Editing an antibody Fv against a bacterial DUF4287 protein

The starting design is an antibody Fv modelled against a bacterial DUF4287 domain-containing protein, lying across its helices and the loops between them.

Target sequence: MPDASDRAATEKGAAVTTKPVKGPQSYFPSIEKTYGRPVEEWFKVIRSAPVKKHMEIVNWLKSEHGLGHGHANALVAYLREQDAK

Starting design: VH: QVQLQQSGPRLVRPSQTLSLTCAISGDSVSSSISLWSWIRQSPSRGLEWLGRTIYSKYWINDYAVSVKSRITVNPDTSRNQFTLQLNSVTPEDTALYYCARERISLTLDGDRYFDYWGQGTLVTVSS VL: QSALTQPASVSGSPGQSITISCTGTSSDIGGYDYVNWYQQHPDKAPKVLLYEVSKRPSGVSSRFSGSKSGNTASLTISGLQAEDQADYHCSSLGRNFRIVFGGGTKLTVL

The predicted pose of the binder on its target:
């Protein structure tokens, strides 16, 4: 949750007006900026995790890959949404 | 069919480096859904997980605390194998060494166990 | 000094049920559901019997069942057969997402 406001990644210039992107994708610009890696590469990392429960993967990303909680949660939530389709 | 074929010397002197190779057929060492581990077995300690490597964008290695100062696991994509190097061995490193694979699913809810094992290499550390 | 504690040996007669325990801590068995059991016959590599506490891979007999309560996992073998005489090892995910094993249990079928 802590990074949700960072995700609203419309801090560039006063003229930027966007409707909030609902869901985990709203975090992707900040994730890519913060860690210097495209989210698609993070998806590959996540699929290699030695654990499979949502919060276990989040904790693994935080511990082994240095992600913040909100960023890790957004990536995992997005992938679970994709797997459910 | 996946097969893991081990090779390496059976006798190593104290203070030297133990080096073993696990050649893989039927899978790729760089598969993003396979974890590659070394596990050893001795009468006094039973099975002991030593470490693993997995490919993501780069190689990620995790080692057991008991050996982390002395161990390296090296994948080799060109030969489709991975090696164990254990430095500064003592007689307590005498054991039957196995390589093993742990498959992870294409989805996030898959199985987690060692499904294929090498044949084992008994390494004796002795003068 | 195995991270997980198993009895060194157990025995039973054909047809009986036996249970092998595997005790850890809240940082391994108590903290995760990734408890596996492996069977190992003499001179053979281990073979998985159960994973994720109680799940059986294809081809493993339903005579093998598993459970856990708190920090202790259990393997139960029902309808004991001579071929079940082997070593049995538990494993769990532990601290820092590293795998730990029990010390192993030798099962003798009398």
């Amino acid at each position: 949750m802590p990074d949700a406001s960072d995700r609203a990644a419309t801090e560039k210039g006063a003229a930027v007006t966007t409707k909030p992107v609902k869901g985990p994708q709203s975090y992707f610009p900040s994730i890519e900026k913060t860690y210097g890696r495209p989210v698609e590469e993070w998806f590959k990392v996540i699929r290699s995790a030695p654990v499979k429960k949502h919060m276990e993967i989040v904790n693994w990303l935080k511990s082994e890959h240095g992600l913040g909680h909100g960023h890790a949660n957004a990536l995992v939530a997005y992938l679970r949404e994709q797997d459910a389709k | 069919q996946v097969q893991l074929q081990q090779s390496g010397p059976r006798l190593v002197r104290p203070s030297q480096t133990l080096s073993l190779t696990c050649a893989i057929s039927g899978d790729s060492v760089s598969s993003s859904i396979s974890l590659w581990s070394w596990i050893r077995q001795s009468p006094s300690r039973g099975l002991e997980w030593l470490g693993r490597t997995i490919y993501s964008k780069y190689w990620i290695n995790d080692y057991a605390v008991s050996v982390k100062s002395r161990i390296t696991v090296n994948p080799d994509t060109s030969r489709n194998q991975f090696t164990l190097q254990l430095n500064s061995v003592t007689p307590e490193d005498t054991a039957l060494y196995y390589c093993a694979r742990e498959r992870i699913s294409l989805t996030l809810d898959g199985d987690r166990y060692f499904d294929y094992w090498g044949q084992g290499t008994l390494v004796t550390v002795s003068s | 000094q195995s991270a997980l504690t198993q009895p060194a040996s157990v025995s039973g007669s054909p047809g009986q049920s036996i249970t092998i325990s595997c005790t850890g801590t809240s940082s391994d068995i108590g903290g995760y559901d990734y408890v596996n059991w492996y069977q190992q016959h003499p001179d053979k590599a281990p073979k998985v019997l159960l994973y994720e506490v109680s799940k059986r891979p294809s081809g493993v007999s339903s005579r093998f069942s598993g459970s856990k309560s708190g920090n202790t996992a259990s393997l139960t073998i029902s309808g004991l057969q001579a071929e079940d005489q082997a070593d049995y090892h538990c494993s769990s995910l532990g601290r820092n997402f590293r795998i730990v094993f029990g010390g192993g249990t030798k099962l003798t079928v009398l």

Numbering runs sequentially along each chain. Heavy CDR-H3 follows the target from Arg47 to Lys52, largely through backbone hydrogen bonds, and sets heavy Leu108 among target Ile46, Arg47, Ile57 and Arg80. Heavy CDR-H2 reaches target Arg37 and Glu41, while the light chain covers the loop from Pro50 to Lys53 and the following helix. All structures and binding outcomes here are in silico predictions, not measurements.

Round 1 changes heavy Asp109 to Glu, which is predicted to be helpful. The backbone hydrogen bond to target Lys52 stays, and a salt bridge to target Arg80 appears, probably because the extra methylene brings the carboxylate within reach. This becomes the incumbent, the best design so far and the basis for the next edit.

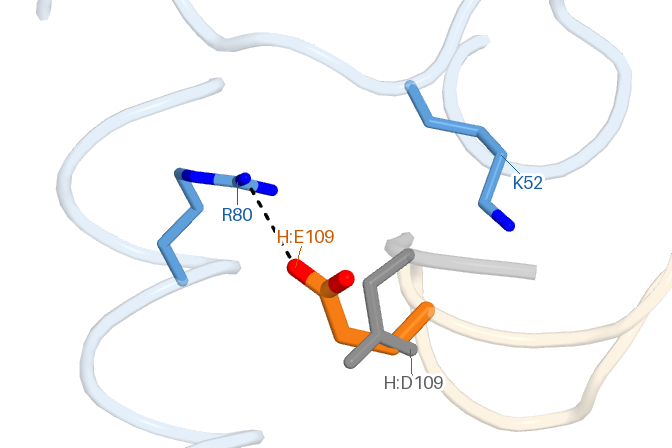
Heavy Asp109 to Glu beside target Lys52 and Arg80, with the old side chain gray, the new one orange and target residues blue. Only one of the repeated predictions is pictured each time, with dashes for its possible hydrogen bonds; the description keeps to bonds found in a majority of the models.

Round 2 combines heavy Ile60 to Leu, light Asp33 to Thr and light Asn96 to Met, and is predicted to be very harmful. Beforehand, heavy Ile60 rests on target His65, light Asp33 pairs with target Lys53, and light Asn96 grazes target Glu64. Threonine cannot keep that salt bridge, but the variant has no reliable pose, and no single edit can be blamed.

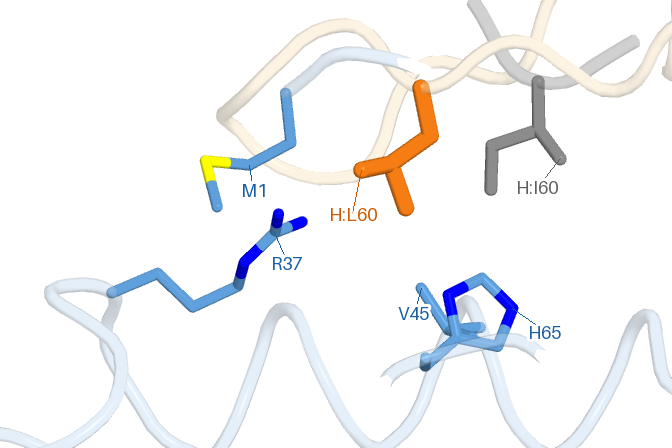
Heavy Ile60 to Leu, with target Met1, Arg37, Val45 and His65.

In round 3, heavy Ser105 to Glu is predicted to be strongly harmful. The serine only brushes target Arg47, and with glutamate the complex cannot be placed confidently. An acid near an arginine looks attractive on paper, and the contacts do not explain the loss.

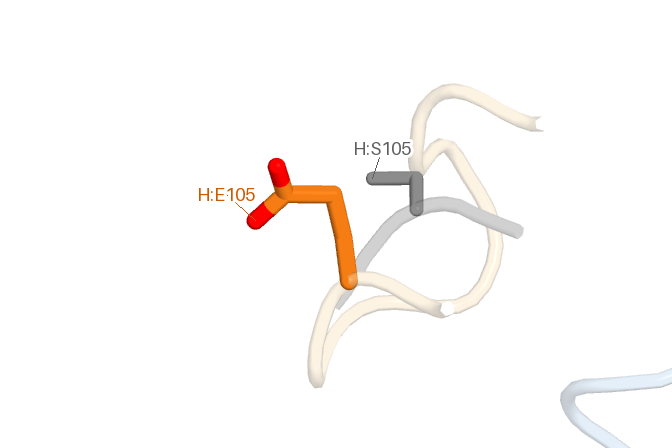
Heavy Ser105 to Glu, with no target residue near enough to draw.

Round 4 makes heavy Leu108 to Glu, heavy Arg112 to Ile and light Asp33 to Gly, together predicted to be very harmful. The originals supply nonpolar packing, hydrogen bonds to the backbone of target Ser48 and Ala49, and the salt bridge to target Lys53, respectively. The replacements seem ill suited to those jobs, though no trustworthy pose emerges to check.

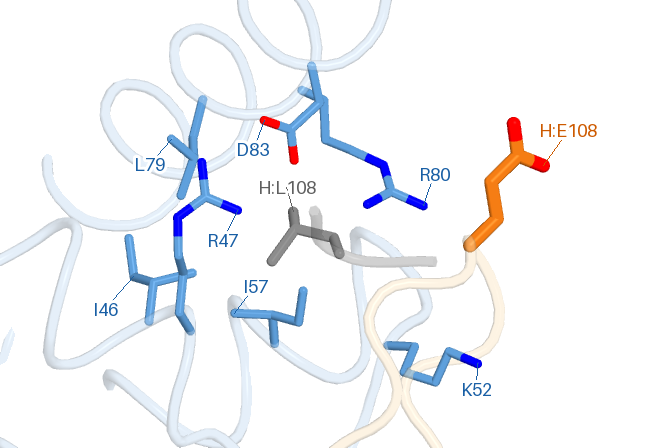
Heavy Leu108 to Glu, with target Arg47, Ile57, Leu79 and Arg80.

Round 5 tries heavy Leu35 to Thr, heavy Ile104 to Asp and heavy Leu108 to Asn, and the predicted harm is large. Heavy Leu35 lightly touches target Ser48, heavy Ile104 lies against target Arg47 and Ser48, and heavy Leu108 nestles between helices. Making all three polar plausibly strips away hydrophobic contact, but the new arrangement is uncertain.

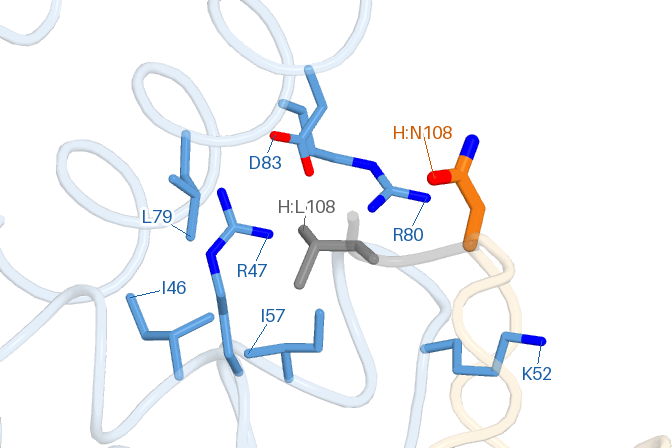
Heavy Leu108 to Asn, with target Arg47, Ile57, Leu79 and Arg80.

Round 6 brings heavy Ile54 to Leu, heavy Trp59 to Gly and light Phe97 to Leu. The set is predicted to be helpful, and all three enter the incumbent. Heavy position 54 moves from target Ser48 to Lys44, and heavy Gly59 just reaches target Arg37, where tryptophan had no steady partner. Light Leu97 keeps target Trp60 but gives up Pro50, Val51 and Glu64.

Elsewhere, heavy Arg52 gains a hydrogen bond to the target Ser48 backbone, and heavy Tyr58 and Ile60 pick up target Pro38 and Lys44, respectively. Heavy Lys57 leaves target Glu41, and light Asp33 loses its salt bridge. CDR-H2 seems to settle more fully against the target, though the credit cannot be divided.

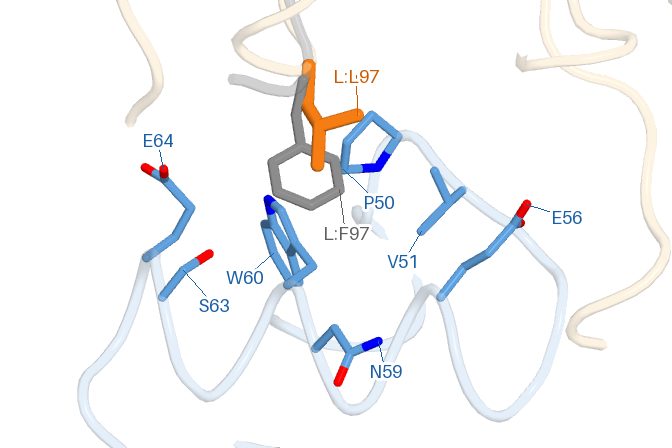
Light Phe97 to Leu, with target Pro50, Val51, Trp60 and Glu64.

Round 7, with heavy Ile60 to Val, heavy Leu106 to Asp and heavy Leu108 to Ile, is predicted to be severely harmful. In the incumbent, heavy Ile60 covers target Lys44 and Val45, heavy Leu106 makes a backbone hydrogen bond to target Arg47, and heavy Leu108 meets target Arg47, Ile57 and Arg80. Shorter reach, added charge or altered branching could each matter, and there is no dependable pose to consult.

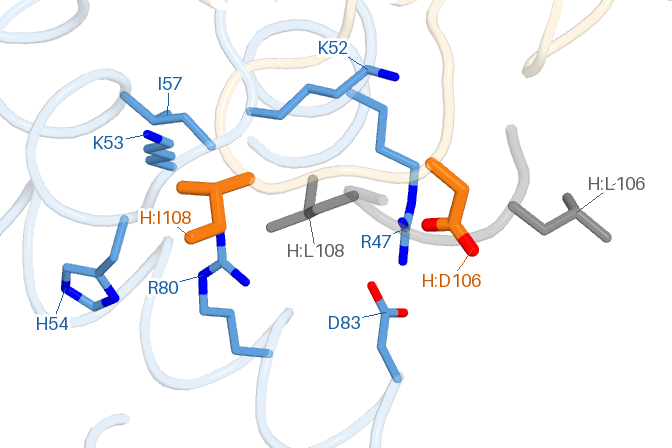
Heavy Leu108 to Ile and heavy Leu106 to Asp, with target Arg47, Ile57, Arg80 and Asp83.

Round 8 changes heavy Leu108 to Lys alone, and the prediction is that it is harmful. Leucine's packing and its backbone bond to target Asp83 give way to a glancing touch on target Lys52, and heavy Leu106 loses its bond to target Arg47. A positive charge is probably unwelcome at a nonpolar site flanked by arginines.

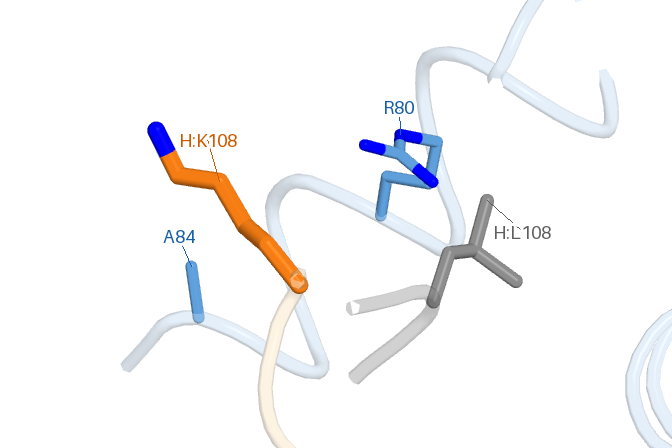
Heavy Leu108 to Lys, with target Arg80 and Ala84.

Heavy Glu102 to Thr, in round 9, is predicted to be helpful and joins the incumbent. Neither residue contacts the target steadily, so the effect is presumably indirect, perhaps through the shape of CDR-H3. Heavy Arg112 gains a hydrogen bond to the target Arg47 backbone, heavy Gly59 gains a backbone bond to target Arg37, and heavy Leu108 trades target Ile57 for Leu79.

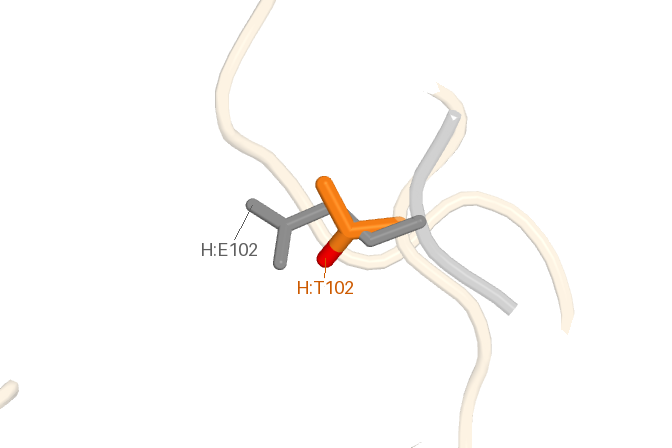
Heavy Glu102 to Thr, with no target residue near enough to draw.

Round 10 takes heavy Arg52 to Tyr, predicted to be harmless but no gain, so the incumbent stands. The hydrogen bond to the target Ser48 backbone fades to a faint touch, and heavy Gly59 loses its bond to target Arg37. Neither bond appears essential.

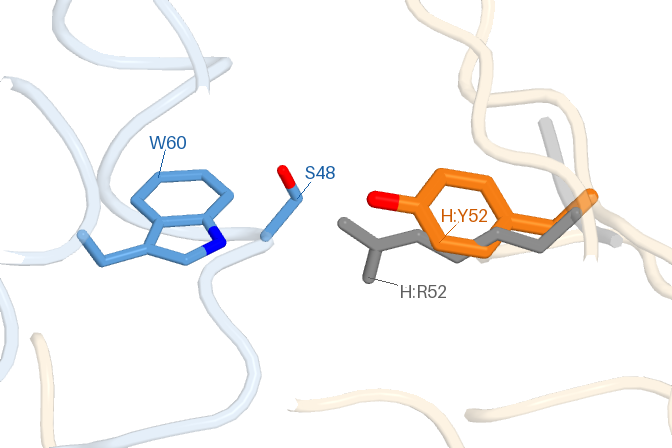
Heavy Arg52 to Tyr, with target Ser48 and Trp60.

For round 11, heavy Thr107 to Tyr is predicted to be very harmful. Tyrosine keeps the contact with target Asp83 and adds Ala84, but heavy Glu109 loses both target Lys52 and Arg80, and the heavy Gly59 bond goes too. The bulky ring likely displaces the loop, costing its neighbour more than it gains itself.

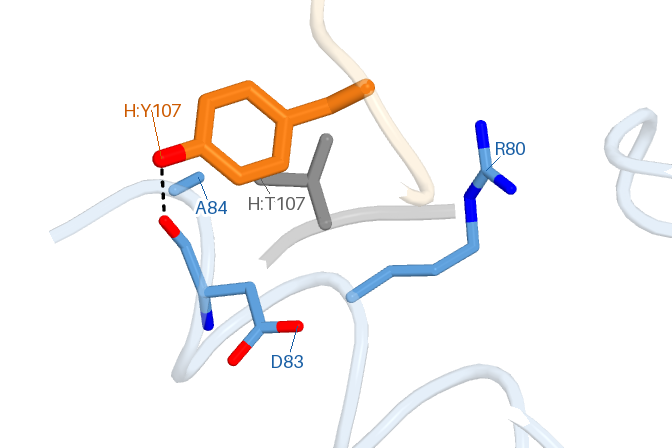
Heavy Thr107 to Tyr, with target Arg80, Asp83 and Ala84.

Round 12 makes heavy Arg112 to Ile by itself, an edit predicted to be highly harmful. Isoleucine leans on target Lys52 but cannot replace arginine's hydrogen bonds to the backbone of target Arg47 and Ala49. Heavy Leu108 also leaves target Arg47, and heavy Glu109 and Gly59 lose their backbone bonds, suggesting that the arginine holds CDR-H3 in register.

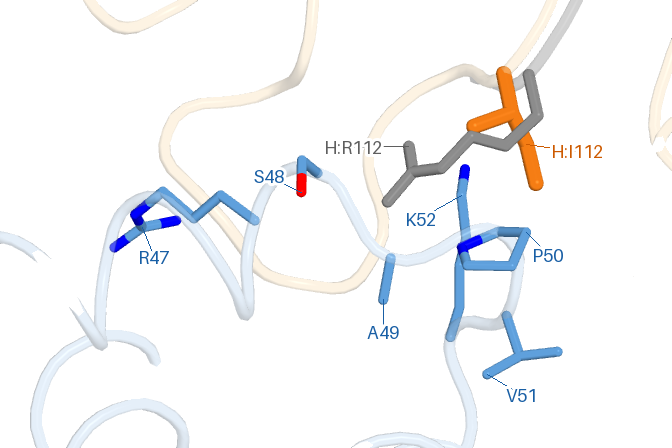
Heavy Arg112 to Ile, with target Arg47 through Lys52.

Round 13 combines light Tyr34 to Leu, light Glu52 to Arg and light Leu97 to Met, and is predicted to be very harmful. Light Tyr34 lies against target Val51 and Lys52 and hydrogen bonds to the Lys52 backbone and Glu56, whereas leucine only skims target Pro50. Target Lys52 loses its salt bridge and now faces both light Arg52 and heavy Arg112. Light Met97 adds target Pro50 and Val51 to Trp60, while heavy Gly59 and Leu108 each shed a contact. Lost hydrogen bonds and charge repulsion are likely causes, though neither is isolated.

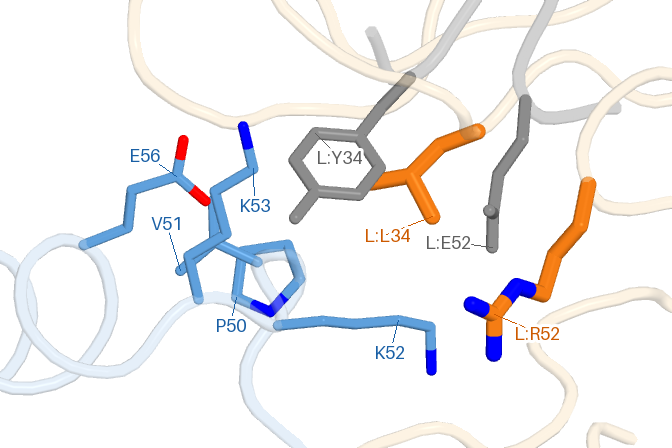
Light Tyr34 to Leu and light Glu52 to Arg, with target Pro50 through Lys53 and Glu56.

In round 14, light Leu97 to Ile is predicted to be neutral and is not kept. Isoleucine retains target Trp60 and adds Pro50, so either aliphatic shape seems adequate against the indole ring.

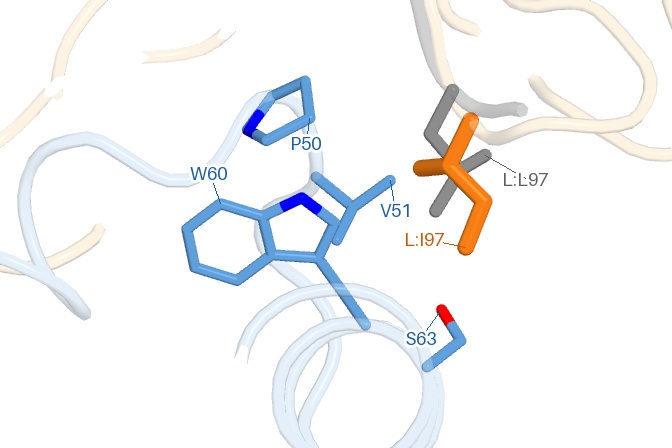
Light Leu97 to Ile, with target Pro50, Val51, Trp60 and Ser63.

Round 15 changes heavy Ser56 to Thr, which is predicted to be harmful. A hydrogen bond to target Glu41 is exchanged for packing against target Lys44. Heavy Leu108 regains target Ile57, but the heavy Glu109 salt bridge and heavy Gly59 bond disappear. The added methyl may turn the hydroxyl away and nudge the wider interface.

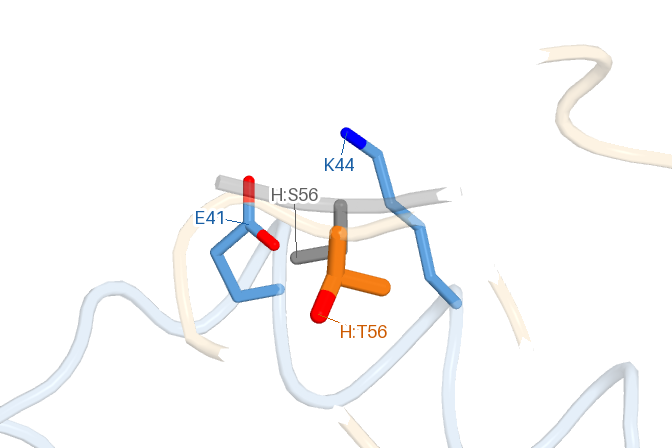
Heavy Ser56 to Thr, with target Glu41 and Lys44.

Heavy Arg52 to Glu, in round 16, is predicted to be severely harmful. The bond to target Ser48 goes, glutamate finds no steady partner, and the pose shifts, parting heavy Leu108 from target Ile46 and Arg47 and heavy Gly59 from target Arg37. Since tyrosine is tolerated here, negative charge or reduced bulk is a likelier cause than the missing hydrogen bond.

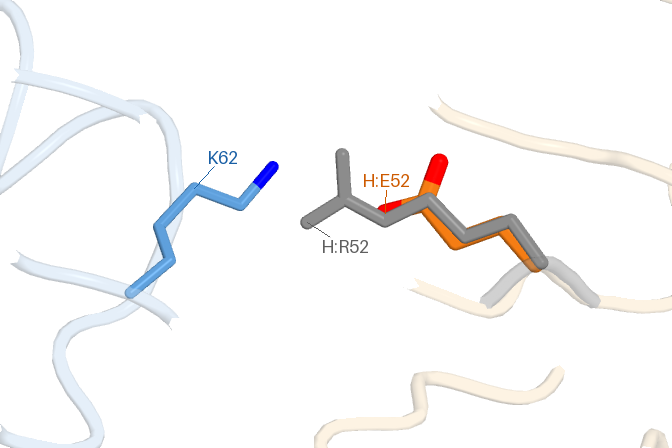
Heavy Arg52 to Glu, with target Lys62.

Round 17 takes heavy Leu108 to Tyr, and the predicted effect is harmful. Tyrosine still meets target Arg80 and forms hydrogen bonds with target Asp83 and Lys52, but abandons target Ile46, Arg47 and Leu79. Heavy Leu106, Thr107 and Gly59 each lose a contact as well. The ring is probably too large to sit where leucine does.

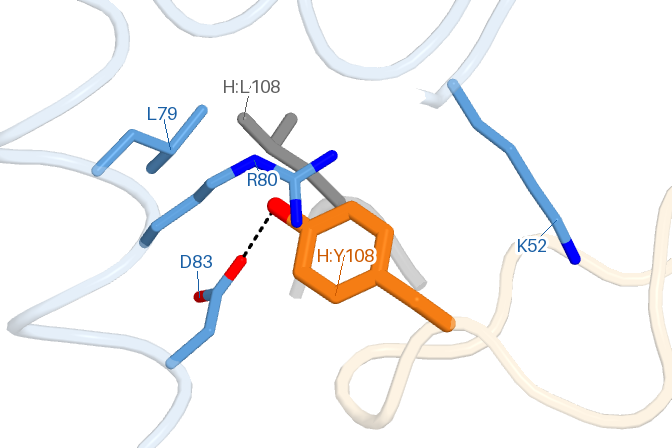
Heavy Leu108 to Tyr, with target Lys52, Leu79, Arg80 and Asp83.

Round 18 changes light Tyr32 to Phe, predicted to be harmless without being an improvement, so tyrosine stays. Both rings rest on target Val51 and Glu56, which suggests the hydroxyl contributes little.

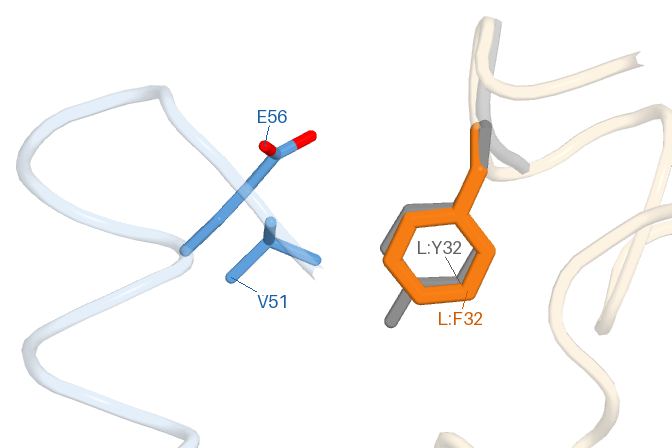
Light Tyr32 to Phe, with target Val51 and Glu56.

The best design overall is the incumbent from round 9, predicted to bind far better than the start and modelled with a confident interface. It carries heavy Ile54 to Leu, Trp59 to Gly, Glu102 to Thr and Asp109 to Glu, plus light Phe97 to Leu.

Final design: VH: QVQLQQSGPRLVRPSQTLSLTCAISGDSVSSSISLWSWIRQSPSRGLEWLGRTLYSKYGINDYAVSVKSRITVNPDTSRNQFTLQLNSVTPEDTALYYCARTRISLTLEGDRYFDYWGQGTLVTVSS VL: QSALTQPASVSGSPGQSITISCTGTSSDIGGYDYVNWYQQHPDKAPKVLLYEVSKRPSGVSSRFSGSKSGNTASLTISGLQAEDQADYHCSSLGRNLRIVFGGGTKLTVL

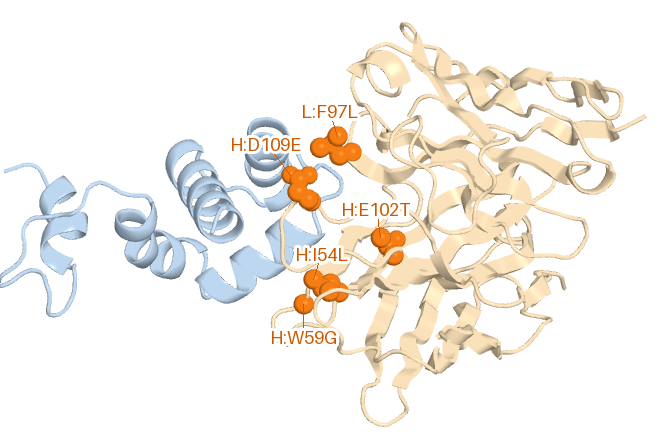
The whole final complex, with the target pale blue, the binder pale orange and side chains that differ from the start as orange spheres.

The predictions favor a binder whose CDR-H3 fits closely between the target's Arg47 to Lys52 stretch and its Arg80 helix. On the heavy chain, that means leucine at 108 for packing, arginine at 112 to bond with the target backbone, glutamate at 109 to reach target Arg80, and compact residues at 105 and 107, with threonine at 102 helping indirectly. In heavy CDR-H2 they favor serine at 56 for target Glu41, arginine or tyrosine at 52, and Leu54 with Gly59, a pair tested only alongside light Leu97.

On the light chain, tyrosine or phenylalanine serves at 32, and leucine or isoleucine at 97 covers target Trp60. Light Tyr34 and Glu52 look worth keeping around target Lys52, on the evidence of one combined round. The predictions argue against lysine or tyrosine at heavy 108, a bulky ring at heavy 107, isoleucine at heavy 112, threonine at heavy 56, and glutamate at heavy 52 or 105. Although this surface is rich in lysine and arginine, an acidic side chain appears to help only where it can reach a partner without disturbing the fit.